The target is a ChsH2 C-terminal OB-fold domain-containing protein from Paracoccus. Its site combines largely hydrophobic strand residues with loops rich in glutamate, and the binder is a nanobody. All structures and binding outcomes described here come from computation, and none from measurement.

Target sequence: MAAPSTASLGPEAEYLQALREGRFCFQRTAAGRAVFPPRLAAPGDGAALEWAQSSGRGRVHAVTEQPQKPPAPSRIIAIVEMEEGFRLLSRIETEVPVRIGQCLRAVIAGESDPPHVFFVPQGEQDEG

Starting nanobody: QVQLQESGGGLVQPGGSLRLSCAASGFTLSDYLMNWVRQAPGEGREWVSSIIPVAGATYYADSVKGRFTIARDNVKNTLYLLMDSLKSDDTAVYYCARTDGIMKIRSLGNLSWGQGTQVTVSS

Folding the sequences together gives this model.
Amino acid sequence: MAAPSTASLGPEAEYLQALREGRFCFQRTAAGRAVFPPRLAAPGDGAALEWAQSSGRGRVHAVTEQPQKPPAPSRIIAIVEMEEGFRLLSRIETEVPVRIGQCLRAVIAGESDPPHVFFVPQGEQDEG
Amino acid sequence: QVQLQESGGGLVQPGGSLRLSCAASGFTLSDYLMNWVRQAPGEGREWVSSIIPVAGATYYADSVKGRFTIARDNVKNTLYLLMDSLKSDDTAVYYCARTDGIMKIRSLGNLSWGQGTQVTVSS
Repeated sequence: MAAPSTASLGPEAEYLQALREGRFCFQRTAAGRAVFPPRLAAPGDGAALEWAQSSGRGRVHAVTEQPQKPPAPSRIIAIVEMEEGFRLLSRIETEVPVRIGQCLRAVIAGESDPPHVFFVPQGEQDEG
Repeated sequence: QVQLQESGGGLVQPGGSLRLSCAASGFTLSDYLMNWVRQAPGEGREWVSSIIPVAGATYYADSVKGRFTIARDNVKNTLYLLMDSLKSDDTAVYYCARTDGIMKIRSLGNLSWGQGTQVTVSS
């Protein structure tokens, strides 16, 4: 863990800094259990956590449309199940409906304030 | 196997227009974050514009916003950059690039590059 300058960095601040650097990170126990959102220790048993990078591949676990005031289009909000075994709430950038099980890929908006990820539908092409 | 071939560059006067094309082969262009990146003489590479997979939302550098338009033609598997109101500052080699890893807006990392096409804006 990098030493903070004038203030101690917590796991959330380290997560956001990784996003600014173009890395979508999560945490994992030695046993391989994924943990998200970032924490000091694993929920339940307090196991130590190490940072890992996500591939950015996930699937829609749950999804809803959030209507917006016209002319703004509806927002698609989803719980995304990442292939690494963690979930997060995020938006899906799409012009077509998505369904539970839809493949998604993360897009890092690291220069946003705050930094974040959002998701887009993934095509069905093999990724060699 | 993955190939990107840019064309459409040339010499143009300030205020002029050009359309750059990038023919893609070996992959389906709409499945990837596609980018235009430019490199001016003696400078590093600068991200110009991106179009995200499927939905096709577009993103632009502040320096080109309102003047450049990224577009794709999924039938021809071809990416375009429509450049209007060109300025001398736009002189550069323009590259078409496919994002190969996790998608990052405004990023130059993990890209498959084309050969580039020269754009020269001269008064």

Numbering is sequential along each chain, without an antibody scheme. Each candidate carries swaps in the binder and is compared with the parent sequence, the best design up to that point.

## Candidate 1: R106→L

In CDR3, R106→L removes an arginine that lies against target E111 and forms a salt bridge with it. The swap is predicted to be severely damaging, and no reliable bound arrangement emerges. Leucine may suit this acidic neighborhood poorly, or the starting interface may depend on the charge pair.

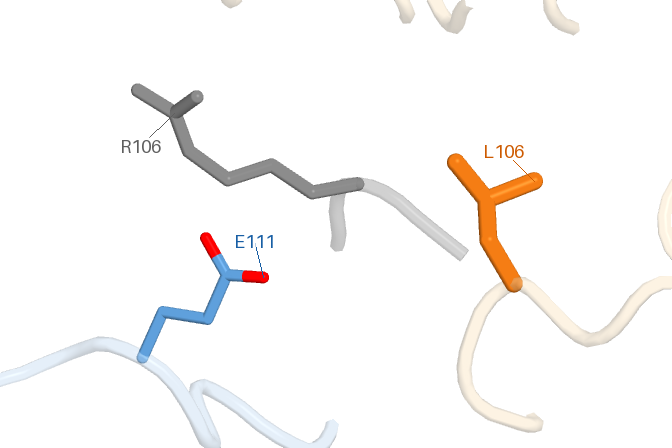
R106→L overlaid on the parent's pose near target E111, with the old side chain gray, the new one orange and target residues blue. Dashes in these pictures mark polar contacts in a single prediction; a bond that most other predictions lack is treated as absent in the text.

## Candidate 2: Y32→R and A55→R

Arginines replace Y32 in CDR1, which grazes target R105, and A55 in CDR2, which rests on target T94. This candidate is predicted to bind more weakly. R32 finds no stable partner, R55 only brushes target E95, and binder A57 loses contact with target E93. The long, charged side chains seem to cost packing without supplying salt bridges.

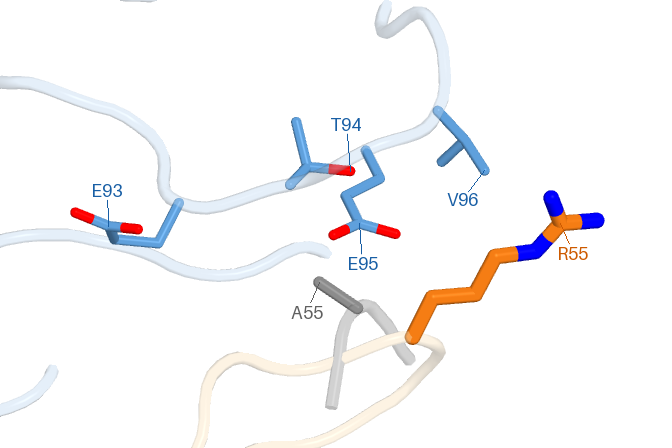
A55→R among target E93, T94, E95 and V96.

## Candidate 3: A57→L

A57→L enlarges a CDR2 residue that sits against target E93. The swap is computed to be favorable and joins the parent sequence. Leucine keeps the same partner, probably covering more of the glutamate's nonpolar stem.

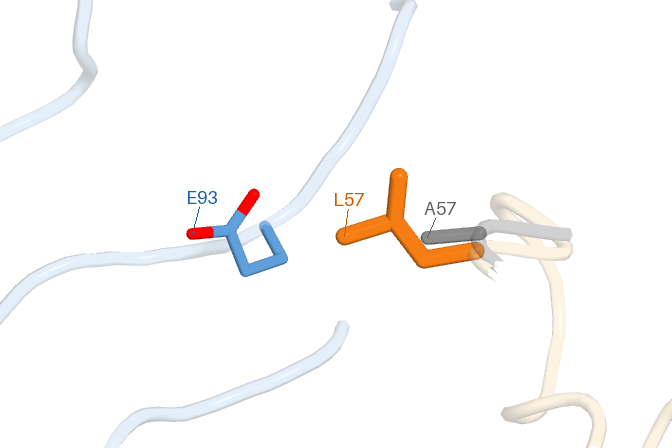
A57→L beside target E93.

## Candidate 4: D31→E and P53→L

D31→E lengthens a CDR1 residue that lies near the like charge of target D126 and whose backbone hydrogen-bonds to target R105. P53→L replaces a CDR2 proline resting on target V120. Together they are predicted to improve binding, and both are kept.

The binder shifts: E31 hydrogen-bonds to the backbone of target G123, while L53 only skims target E95. Binder A55 leaves target T94, but I52 gains target V107, and V54 meets target P121 and pairs backbones with E95. Removing proline may let CDR2 settle more closely, although neither swap is tested alone.

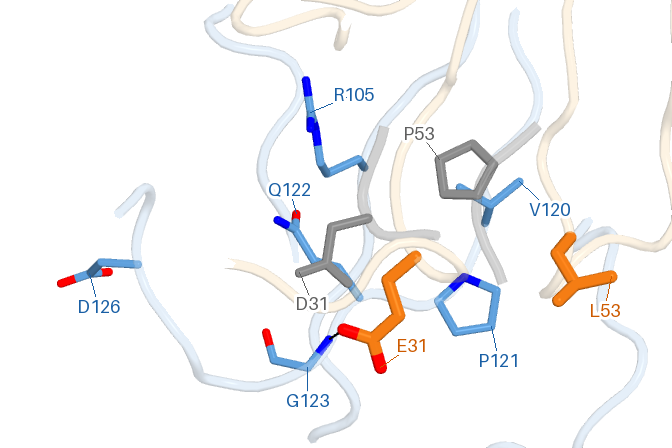
D31→E and P53→L with target R105, V120, P121, G123 and D126.

## Candidate 5: E31→D

E31→D shortens the side chain that reaches the backbone of target G123. The reversal is predicted to be tolerated, without gain, so E31 stays. Aspartate makes only glancing contact with target R105 and Q122. The hydrogen bond thus appears dispensable, which points to P53→L as the source of the preceding gain.

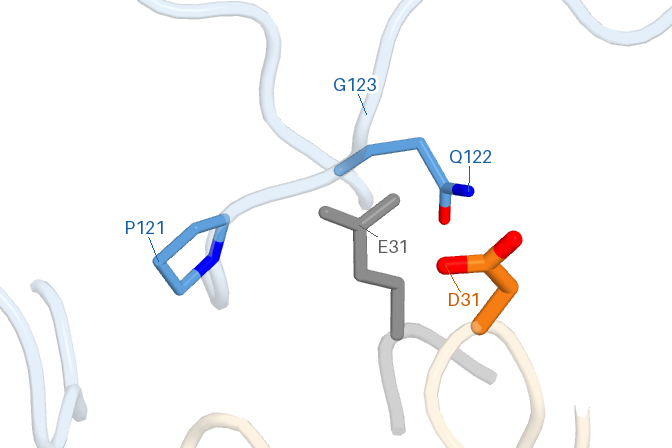
E31→D near target P121, Q122 and G123.

## Candidate 6: I102→V

I102→V trims a CDR3 side chain nestled against target F24, G56 and I108. The change is predicted to impair binding. Valine touches target S55 and I108 but loses F24 and G56, suggesting that it is too short to fill this hydrophobic patch.

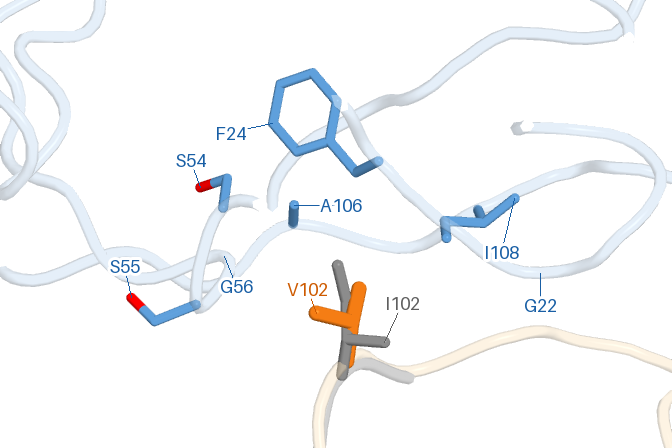
I102→V amid target F24, S55, G56 and I108.

## Candidate 7: A55→L and Y59→A

In CDR2, A55→L enlarges a residue now seated on target E93 and V120, while Y59→A removes a ring that grazes target F118. The pair is computed to be strongly unfavorable, and the binder cannot be placed reliably. Crowding at position 55 is plausible, though the missing tyrosine may also matter.

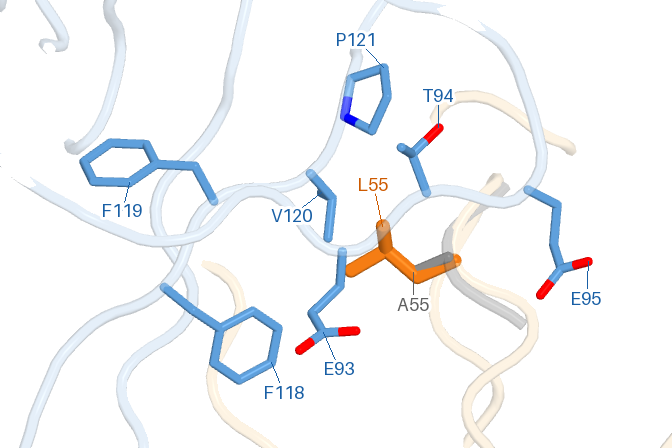
A55→L overlaid on the parent's pose near target E93, F118 and V120.

## Candidate 8: F27→L and R106→G

F27→L alters a CDR1 residue with no lasting target contact, and R106→G removes the salt bridge to target E111. Predicted binding is essentially unchanged, and the parent sequence stands. Neither new residue holds on to the target, so the salt bridge appears unnecessary in this background.

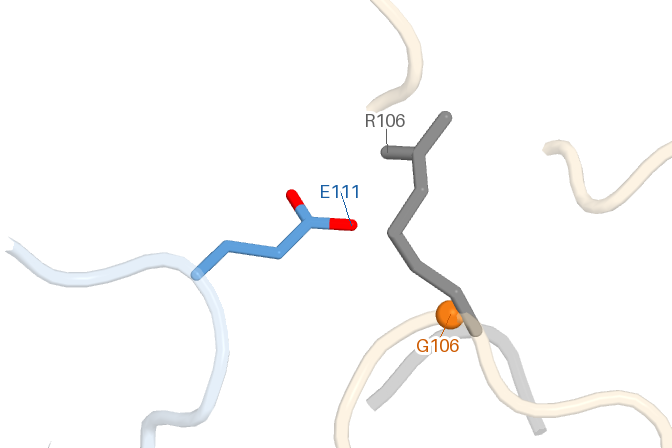
R106→G beside target E111.

## Candidate 9: E31→N and M103→P

E31→N changes the residue bonded to target G123. M103→P replaces a CDR3 methionine that lies across target R105, V107 and V120 and pairs backbones with I108. The combination is predicted to be damaging. The N31 backbone bonds to target R105, binder I102 gains target S55, and P103 retains methionine's partners except V120. Since position 31 tolerates aspartate, proline's short reach or rigidity is the likelier cause.

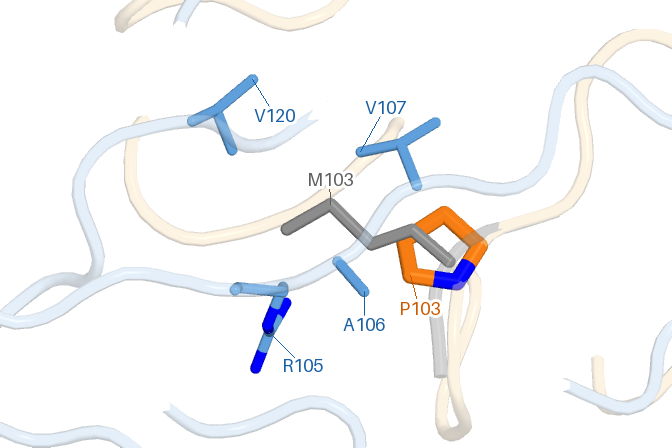
M103→P with target R105, A106, V107 and V120.

## Candidate 10: G101→E and R106→F

G101→E adds a side chain where the CDR3 backbone hydrogen-bonds to target R105, and R106→F replaces the partner of target E111. The candidate is predicted to bind far more weakly, with no dependable bound structure. Glutamate may not fit where glycine does, or the aromatic ring may be unwelcome beside a charge.

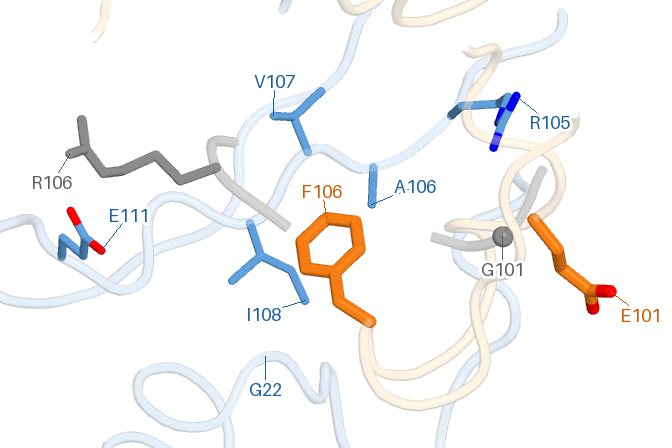
G101→E and R106→F overlaid on the parent's pose near target R105, I108 and E111.

## Candidate 11: L57→D

L57→D puts an acid in place of the leucine lying against target E93 and F118. It is predicted to impair binding severely. Aspartate loses that packing and brings its negative charge close to E93, so repulsion probably compounds the loss.

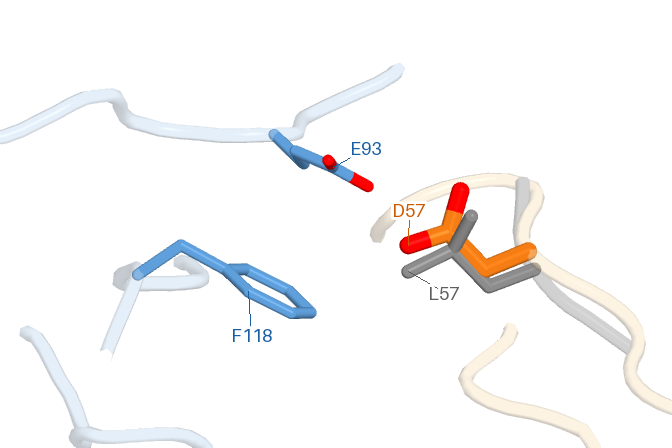
L57→D beside target E93 and F118.

## Candidate 12: Y32→F

Y32→F takes the hydroxyl from a residue that lightly touches target R105, D126 and E127. The swap is computed to be neutral and is not kept. Phenylalanine has no persistent target contact, suggesting that these peripheral touches contribute little.

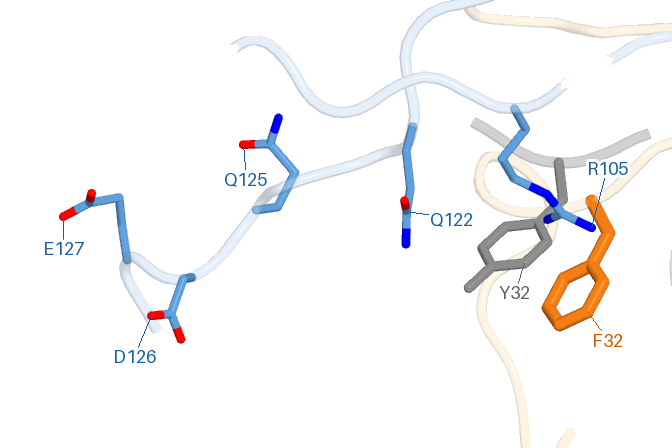
Y32→F near target R105, D126 and E127.

## Candidate 13: D100→E and I102→N

D100→E extends a CDR3 residue that skims target R105, and I102→N makes the partner of target F24, G56 and I108 polar. The pair is computed to be unfavorable.

E100 has no stable contact, while N102 keeps target I108 and hydrogen-bonds to target Q53 and the backbones of S54 and S55. The binder shifts, passing the backbone bond with target E95 from its V54 to A55 and separating its L57 from target F118. The new polar bonds apparently fail to repay the lost hydrophobic packing.

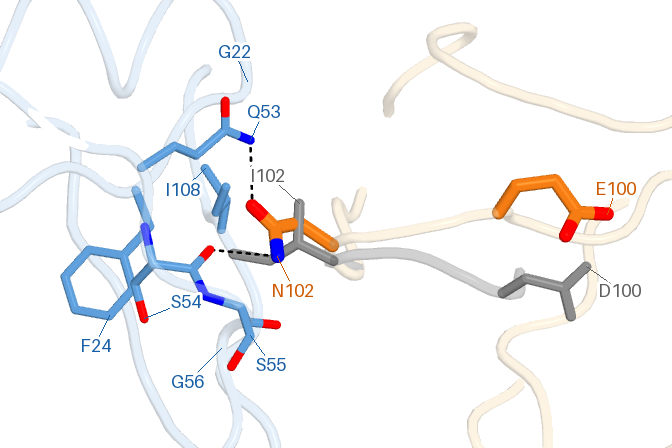
I102→N and D100→E with target F24, Q53, S54, S55 and I108.

## Candidate 14: V54→T and K104→V

V54→T introduces a hydroxyl into the CDR2 residue that pairs backbones with target E95 and rests on P121. K104→V replaces a CDR3 lysine that touches target G22 and hydrogen-bonds to the backbone of target R20. The swaps are predicted to be highly advantageous, and both enter the parent sequence.

T54 keeps valine's contacts and adds a hydrogen bond to the P121 backbone. V104 gives up the R20 bond but lies against target G22 and I108. Either the added bond or the compact nonpolar packing could explain the gain.

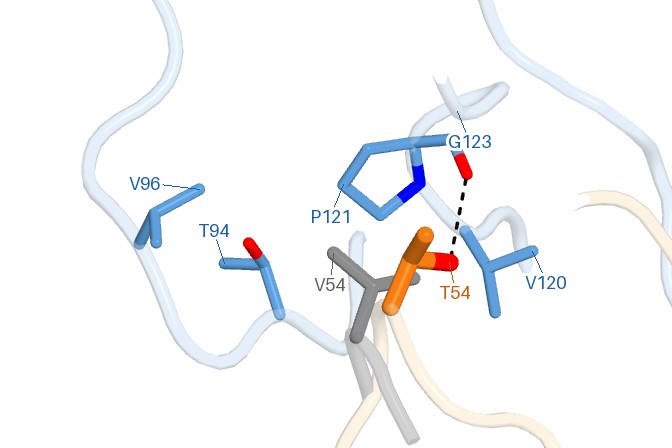
V54→T among target T94, V120, P121 and G123.

## Candidate 15: I105→N

I105→N replaces a CDR3 isoleucine that leans on target V107 and pairs backbones with I108. This candidate is predicted to bind much more weakly. The backbone bond survives, but the V107 contact disappears, as does one between binder I102 and target A106. Backbone pairing here seems to need hydrophobic support.

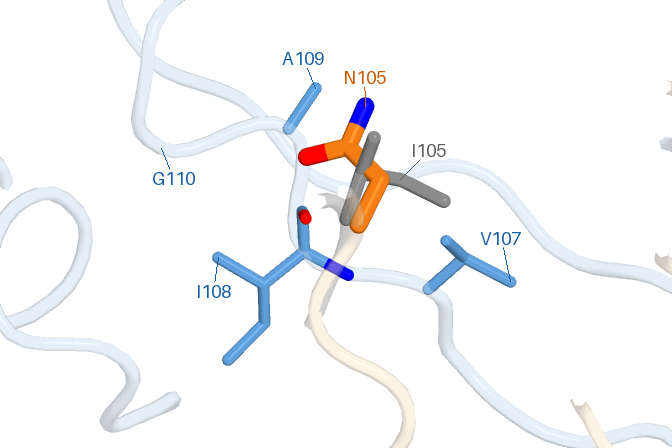
I105→N beside target V107, I108, A109 and G110.

## Candidate 16: V104→T and R106→D

V104→T adds polarity against target G22 and I108, while R106→D reverses the charge touching target E111. The pair is predicted to be very damaging, leaving no credible bound arrangement. Repulsion from E111 is a reasonable explanation, but a cost from threonine cannot be excluded.

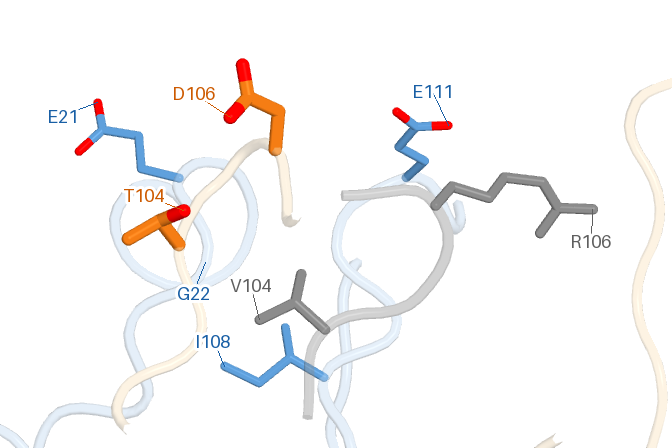
V104→T and R106→D overlaid on the parent's pose near target G22, I108 and E111.

## What the target asks of a binder

Candidate 14 is the best design overall and is predicted to bind far more tightly than the start, with a confidently modelled interface. It carries D31→E, P53→L, V54→T, A57→L and K104→V.

Final nanobody: QVQLQESGGGLVQPGGSLRLSCAASGFTLSEYLMNWVRQAPGEGREWVSSIILTAGLTYYADSVKGRFTIARDNVKNTLYLLMDSLKSDDTAVYYCARTDGIMVIRSLGNLSWGQGTQVTVSS

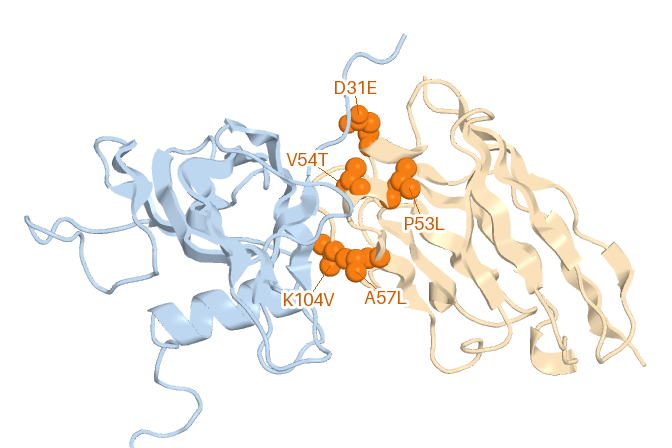
The final complex, with the target pale blue, the binder pale orange and side chains that differ from the start as orange spheres.

The predictions favor backbone pairing surrounded by nonpolar packing. In CDR3, M103 and I105 bond to the backbone of target I108 and cover V107, while I102 reaches target F24 and V104 adds compact contact. In CDR2, they favor leucine over proline at 53, threonine at 54 to bond with the backbones of target E95 and P121, a small residue at 55, and leucine at 57 against target E93 and F118, with I52 covering target V107 and V120.

Binder positions 31 and 32 accept conservative changes. Position 106 can do without arginine, although every candidate with a large hydrophobic or acidic residue there fares badly. The predictions argue against shortening I102, making I102 or I105 polar, and placing an acid beside target E93. Less certainly, because the evidence comes from paired swaps, they also disfavor bulk at 55, glutamate at 101 and proline at 103.